# Editing a minibinder against a Parapedobacter receiver domain

The target was a response regulator receiver domain-containing protein from Parapedobacter, and the starting design was an 83-residue helical minibinder. Every structure and outcome here was computed, and none was confirmed by experiment.

Target sequence: MNILIIEDEQLAVYMVSQQLRRLKPNAQIIGIKDSVASSVEWLTEHAAAPDLIIMDIGLADGQSFDIFDQTSVKCPVIFLTSHEEYALKAFALKNSLGYLLKPVKKEELEAALAKFDHMMEFFKYRQDVIV

Starting binder: MSEYDKKILRIYEKNQDDSEILYYAVKVGKGLKNGNPSYKRYARKLGKKPPEKAYKIIKDLKELFSPEIIEEMLKELDEVLNQ

In silico complex, binder last:
Amino acid sequence: MNILIIEDEQLAVYMVSQQLRRLKPNAQIIGIKDSVASSVEWLTEHAAAPDLIIMDIGLADGQSFDIFDQTSVKCPVIFLTSHEEYALKAFALKNSLGYLLKPVKKEELEAALAKFDHMMEFFKYRQDVIV
Amino acid sequence: MSEYDKKILRIYEKNQDDSEILYYAVKVGKGLKNGNPSYKRYARKLGKKPPEKAYKIIKDLKELFSPEIIEEMLKELDEVLNQ
């Protein structure tokens, strides 16, 4: 499983990365981006590479919601935030699996990853029928 | 890897059991440095944690923040704890 992290705070990256290693030991963090601009550039070139994006809402150059307007996001997203008020906007995005407050608690991340696993089981079954 | 990144990683490894306290303390320090008033919200959250751990972690943050910022962080924590 390939994970892209979009987060401009290095402490938050370390905390999420450590939790991911414990919860998903076979997952690979294939990129860490710290801005809307760098995320758009990376996703424009690698749109199909991540299976999951963990995405902070507040970035140095704007809100990560702007990424969806500028490039294709083809995988599920778990949003992180410092504030509760963005929940409605996050839920309006069809790719959203969850909306978690920072600092991210292990139990909340585990629950969001369980939603991802359940969704991937559904898509795997459907893919086997089509092929 | 930047010098900031090396320092924050070392502090994180030293304080893994109290990573929530570390997160709040870092946000207070950054907010004070950058003039972002949201630091007051994080100071209140920090003040709900065991004071001995909060003070210890602020001491460890001397590697990241100037002595002036550390003094302001301690003052903010003292104010919250005395309310």

The binder's first helix lay along a target helix, with D5, I8, L9 and Y12 covering target Q10, L11, Y14, M15 and Q18. From its second helix, L22 and V26 met target L11, E20 and Y24 flanked target P103, and K27 formed a salt bridge with target E9. Binder Y23 reached from target L11 and M15 across to the loop carrying K102 and P103. On the third helix, R41 and Y42 hydrogen-bonded to target H83 and S82, respectively.

Each step edited the incumbent, the best design up to that point. Edits always refer to binder residues.

## Step 1. L9A/Y24E/V26A/Y42D

For this variant, we'd expect far weaker binding than the starting design's. No reliable complex emerged. The alanines shortened side chains resting on target Y14 and L11, while acids replaced the tyrosines at target P103 and S82. Losing so much nonpolar surface probably hurt, though no edit could be blamed individually.

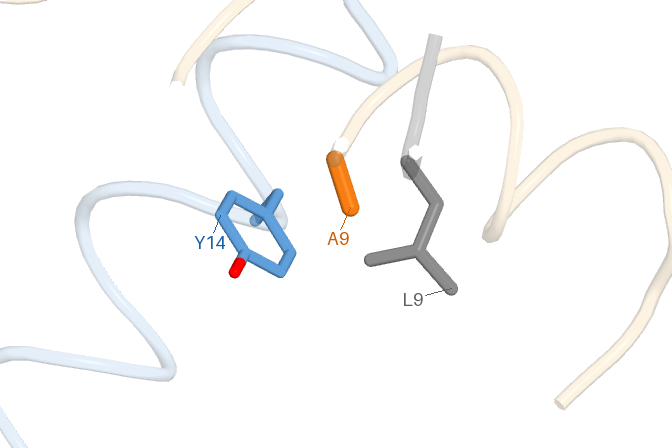
L9A near target Y14, with the old side chain gray, the new one orange and target residues blue. Each close-up shows one of several predicted models, with close polar atoms joined by dashes; a bond that most other predictions lack is treated as absent in the text.

## Step 2. D5N

Checked in silico, D5N looked like an upgrade and became the incumbent. Asparagine kept aspartate's contact with target Q10, and binder S19 gained one with target M15. Removing a negative charge not far from target E9 may have helped, but the contacts offered no clear explanation.

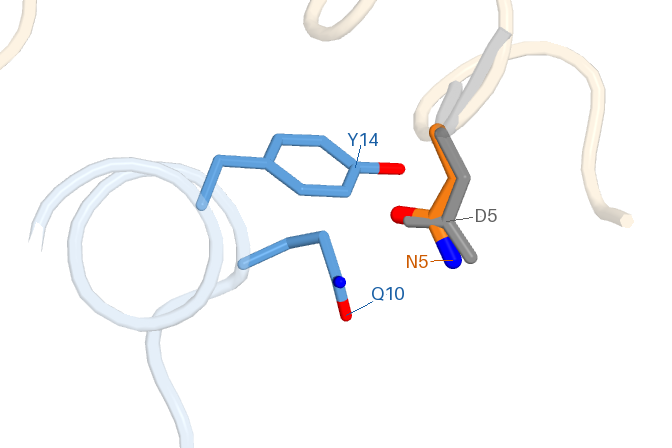
D5N with target Q10 and Y14.

## Step 3. N5Y/E20Y/Y23R/K30R

Predicted affinity after these edits stood far below the incumbent's, and the binder's placement was uncertain. Binder Y23 had lain against target L11, M15, K102 and P103 while hydrogen-bonding to S82. Arginine plausibly suited that greasy, lysine-bordered patch poorly. However, the new rings by target Q10 and P103 may also have contributed, as may the change at K30, which had only grazed target E9.

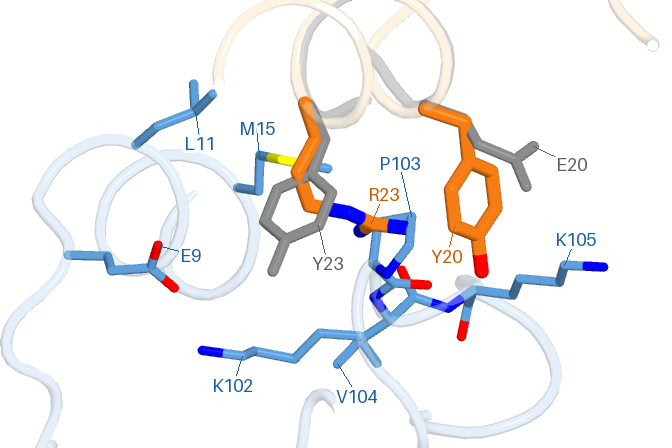
Y23R and E20Y laid onto the earlier design's pose, with target E9, L11, M15 and K102 through K105.

## Step 4. Y23I

The predicted call on Y23I was sharply reduced binding. The complex could no longer be modelled with confidence. Isoleucine is hydrophobic, but it is short, branched and has no hydroxyl for target S82. This lone edit suggested that spanning target L11 and P103 took more than a greasy side chain.

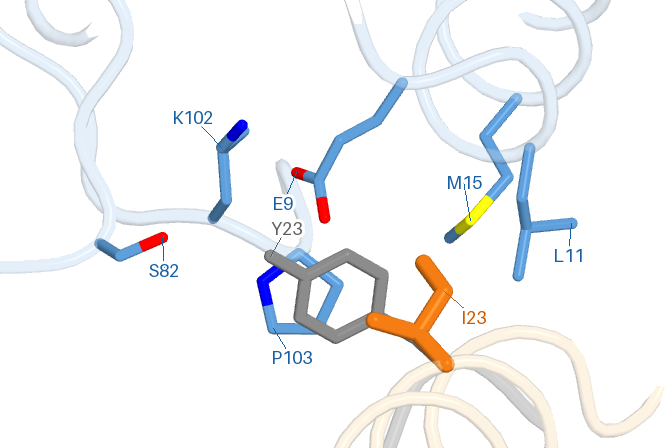
Y23I laid onto the earlier design's pose, with target E9, L11, M15, S82, K102 and P103.

## Step 5. E20R

E20R was expected to lower affinity greatly. Glutamate had rested against target P103, whereas the arginine variant found no dependable placement. With target K102 and K105 on that same loop, the charge reversal probably introduced repulsion.

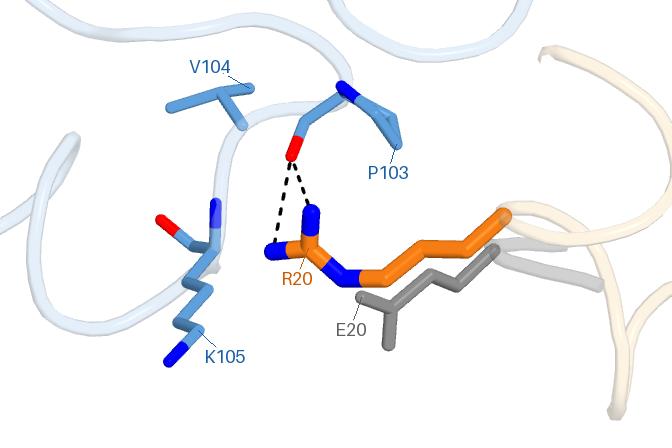
E20R with target P103, V104 and K105.

## Step 6. I8L/Y12V/Q16L/D60Q

For this variant, we'd expect much stronger binding than the incumbent's, and it took over. Binder L8 kept isoleucine's contacts with target Q10 and L11 and added Y14. The smaller V12 gave up target L11 but retained Y14 and M15. In the binder's loop, Q16 had only brushed target Q18 and R22, while leucine settled against both and Q19. Position 60 made no lasting target contact in either form.

Neighbors shifted too. Binder N5 moved from target Q10 to Y14, E13 met target Q18, and D17 formed a salt bridge with target R22. Binder S19 and L22 let go of target M15 and L11, respectively. The first helix seemed to have reseated, although no edit could claim sole credit.

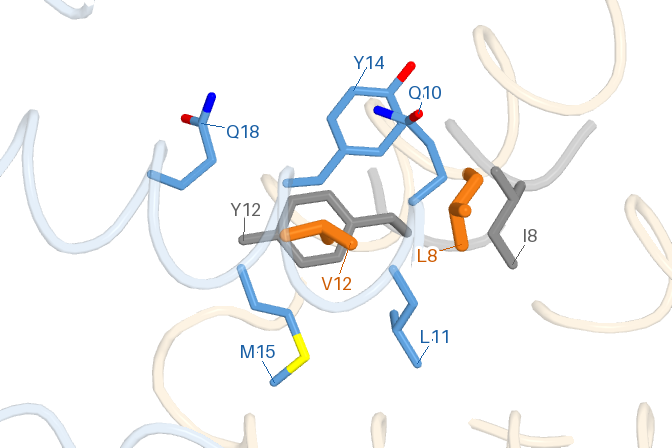
Y12V and I8L with target Q10, L11, Y14, M15 and Q18.

## Step 7. M1W/D17L/E20Y/Y23F

In silico, this set looked like a major downgrade. It gave no trustworthy complex. In the incumbent, binder E20 now paired with target K105, as D17 did with target R22, and neutral replacements could preserve neither salt bridge. That seemed a likely cost, alongside unknown effects from removing Y23's hydroxyl and enlarging M1, which had skimmed target Y14.

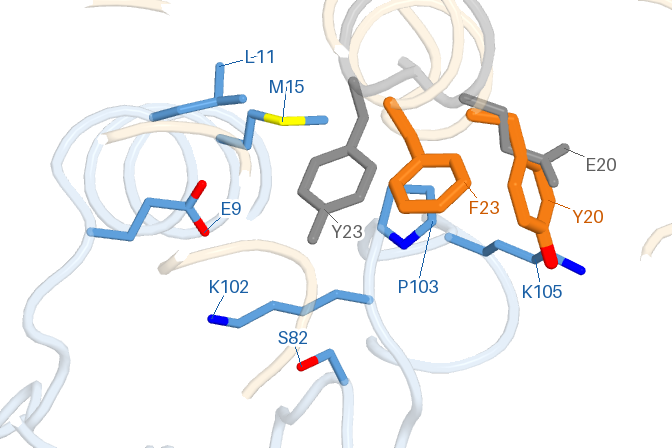
Y23F and E20Y laid onto the earlier design's pose, with target E9, L11, M15, S82, K102, P103 and K105.

## Step 8. E20H/K27Q

Modelled affinity after E20H/K27Q stood far below the incumbent's. Histidine still touched target P103 but lost the salt bridge to K105. Glutamine exchanged lysine's salt bridge with target E9 for a hydrogen bond, and binder K30 took up the pairing. Since target E9 found a substitute partner, the uncompensated loss at K105 was the likelier cause.

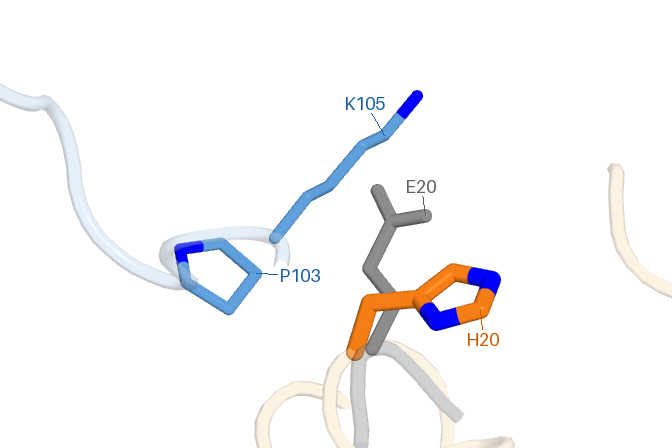
E20H with target P103 and K105.

## Step 9. V12L/Y23F

The prediction for V12L/Y23F was a steep fall in binding. Both edits looked conservative, yet the binder had no convincing position. Leucine may have fitted target Y14 and M15 less well than valine, or Y23's hydroxyl may have mattered beside target K102 and P103. The pair could not separate these possibilities.

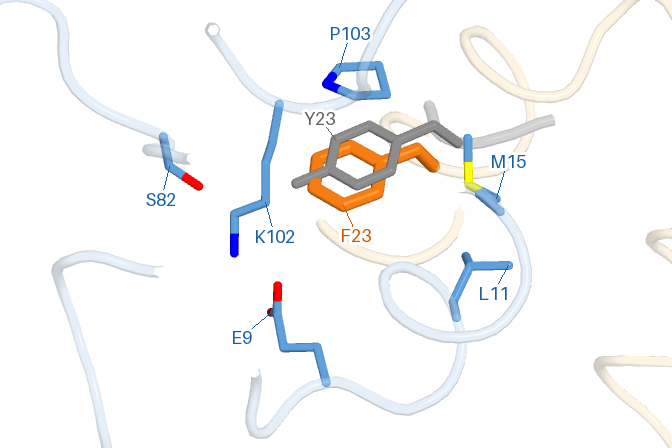
Y23F with target E9, L11, M15, S82, K102 and P103.

## Step 10. E13L/E20Y

E13L/E20Y was expected to cost a great deal of affinity. Leucine still met target Q18 and tyrosine still met target P103, but the K105 salt bridge vanished, and binder L16 slipped off target Q19. As in step 8, covering the proline apparently could not make up for losing the acid.

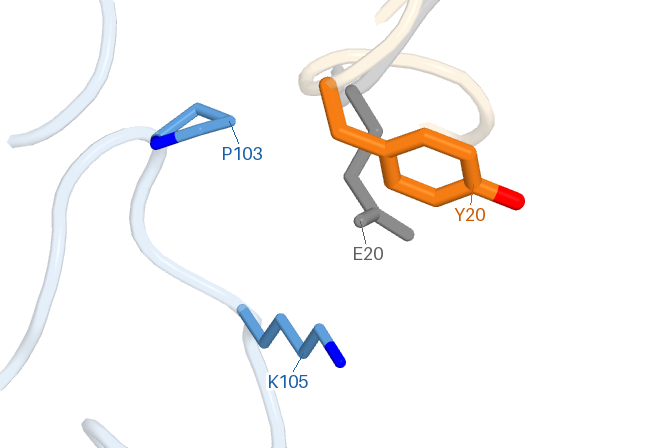
E20Y with target P103 and K105.

## Step 11. L8F/L9I/E20R/Y23R

We'd expect this variant to bind far more weakly than the incumbent. Its docking was unresolved. Two arginines now faced the target's lysine-bearing loop, and E20R alone had already fared badly. Reshaping binder L8 and L9, which both leaned on target Y14, may have added to the damage.

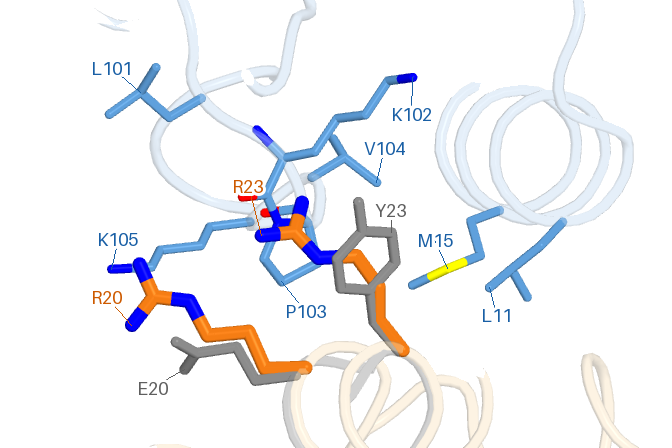
Y23R and E20R laid onto the earlier design's pose, with target L11, M15 and L101 through K105.

## Step 12. L9I/V12W

Checked computationally, L9I/V12W looked like a severe downgrade. No credible binding geometry remained. Tryptophan may have crowded target Y14 and M15 where valine had fitted, although earlier designs had accommodated tyrosine there. Isoleucine's branch near the backbone could also have disturbed position 9's fit against target Y14 and Q18.

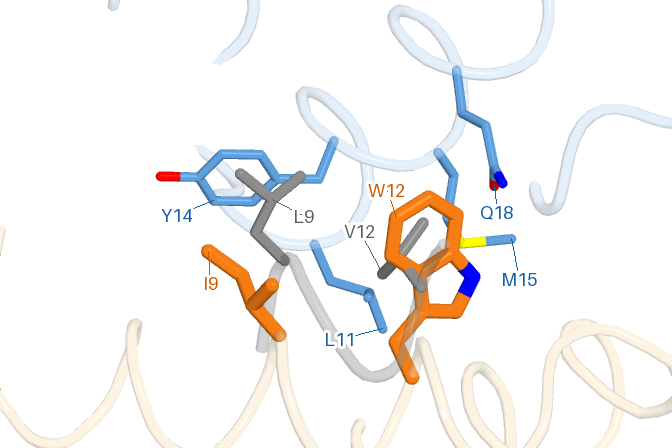
V12W and L9I with target L11, Y14, M15 and Q18.

## Step 13. L9G/E13D/E20K/Y23E

Computed affinity after these edits fell far short of the incumbent's, with no settled arrangement. Glycine removed the side chain against target Y14 and Q18 and tends to destabilize helices, while aspartate shortened the reach toward Q18. Lysine put a like charge opposite target K105, and glutamate replaced the ring over target L11 and M15. Any of these could have been costly.

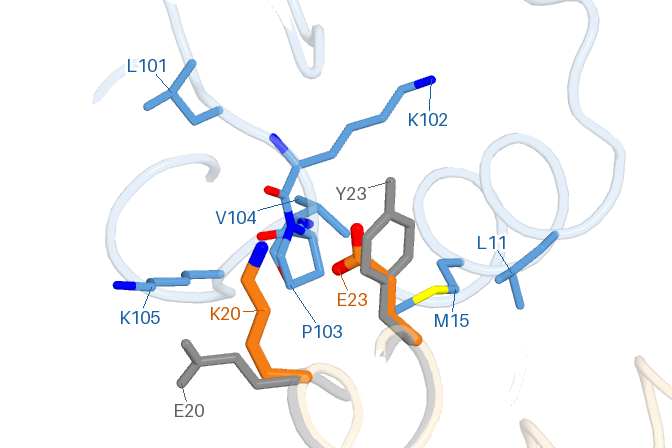
Y23E and E20K laid onto the earlier design's pose, with target L11, M15 and L101 through K105.

## Step 14. N5Y/L9F/Y24M/K30E

The predicted call here was greatly reduced binding, and the complex was too uncertain to read. Binder N5 and L9 had both touched target Y14, so two new rings may have crowded it. Meanwhile, methionine replaced the ring against target P103, and K30E brought an acid near target E9.

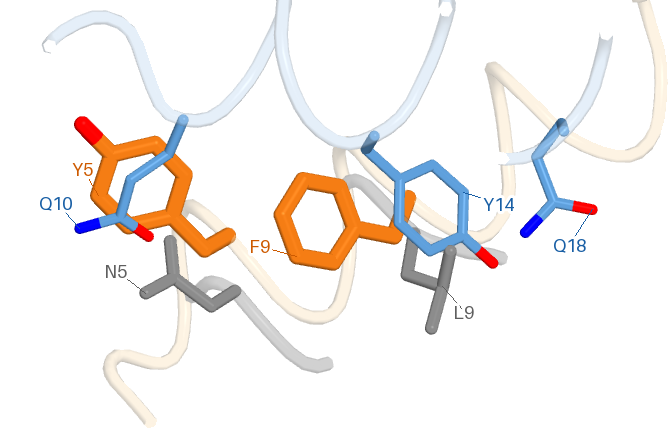
L9F and N5Y with target Q10, Y14 and Q18.

## Step 15. L16M/D17R/Y24L/K30I

These edits were expected to lower affinity drastically. The binder could not be placed reliably. D17R turned the salt-bridge partner of target R22 into a like charge, an obvious suspect. Yet L16M also altered the contact with target Q18, Q19 and R22, Y24L removed a ring from target P103, and K30I removed a positive charge near target E9.

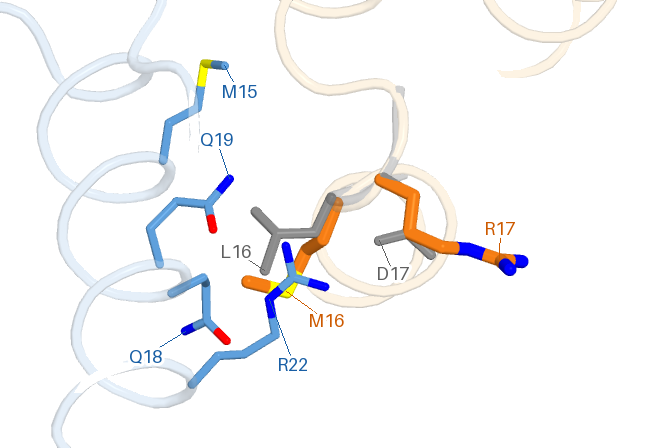
L16M and D17R laid onto the earlier design's pose, with target M15, Q18, Q19 and R22.

## Step 16. K27H/K59E

For K27H/K59E, we'd expect stronger binding than the incumbent's, so both edits were kept. Histidine hydrogen-bonded to target E9, and binder K30 assumed the salt bridge that K27 had held. Position 59 had no steady contact with the target before or after, although an indirect effect remained possible. The same handover at target E9 had occurred in step 8, strengthening the suspicion that E20H caused that loss.

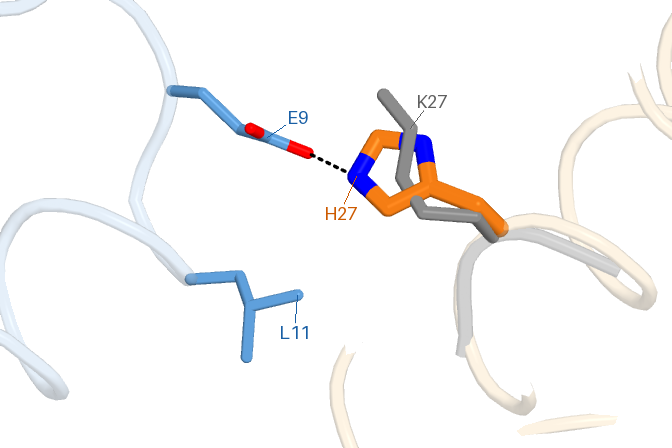
K27H with target E9 and L11.

## Step 17. M1W/N5F/L9F/L16Y

In silico, this variant looked like a large step down. No well-defined complex was obtained. Three aromatic side chains arrived around target Y14, and another replaced the leucine against target Q18, Q19 and R22. Excess bulk was a reasonable but unconfirmed explanation.

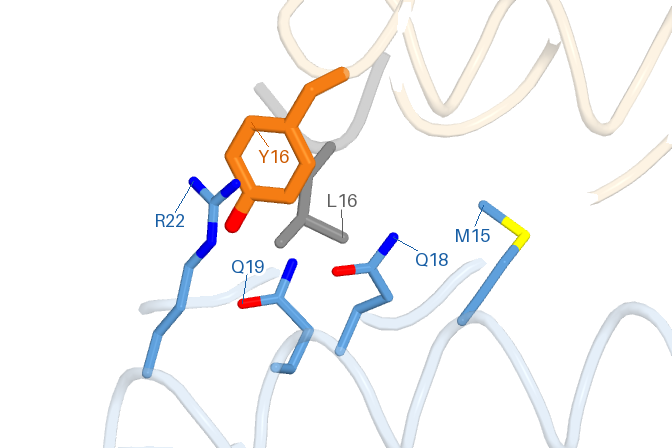
L16Y with target M15, Q18, Q19 and R22.

## The final design

The best design came from step 16 and carried D5N/I8L/Y12V/Q16L/K27H/K59E/D60Q. It was predicted to bind far better than the start, with a confidently modelled interface.

Final binder: MSEYNKKLLRIVEKNLDDSEILYYAVHVGKGLKNGNPSYKRYARKLGKKPPEKAYKIIEQLKELFSPEIIEEMLKELDEVLNQ

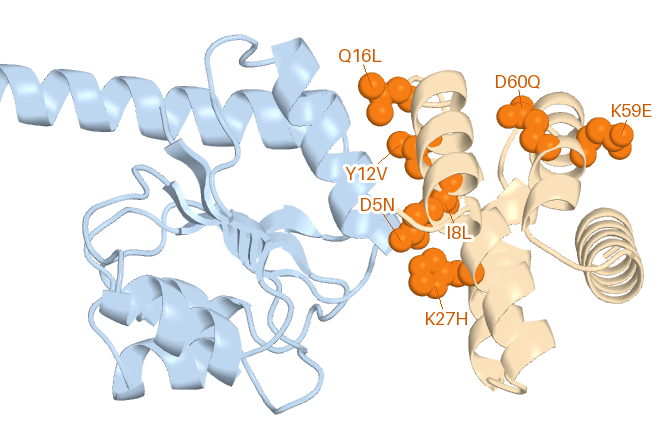
The final complex, with the target pale blue, the binder pale orange and side chains that differ from the start as orange spheres.

## What this target wants

Along the target helix from Q10 to R22, the predictions favored modest aliphatic side chains: binder L8, L9 and V12 around target Y14, L16 farther along, and V26 against target L11. Neutral N5 was preferred to aspartate. Binder Y23 linked target M15 to the K102–P103 loop, with Y24 also against the proline and S19 hydrogen-bonding to the backbone of target V104. Every variant replacing either tyrosine lost heavily, though only Y23I was tested alone.

Around this core, the predictions favored complementary charges: binder E20 for target K105, D17 for target R22, and K30 with a hydrogen-bonding H27 for target E9. They argued against giving up the acid at binder position 20 or the tyrosine at 23. More tentatively, because those edits came in groups, they disfavored replacing D17 or L9 and adding bulky rings around target Y14.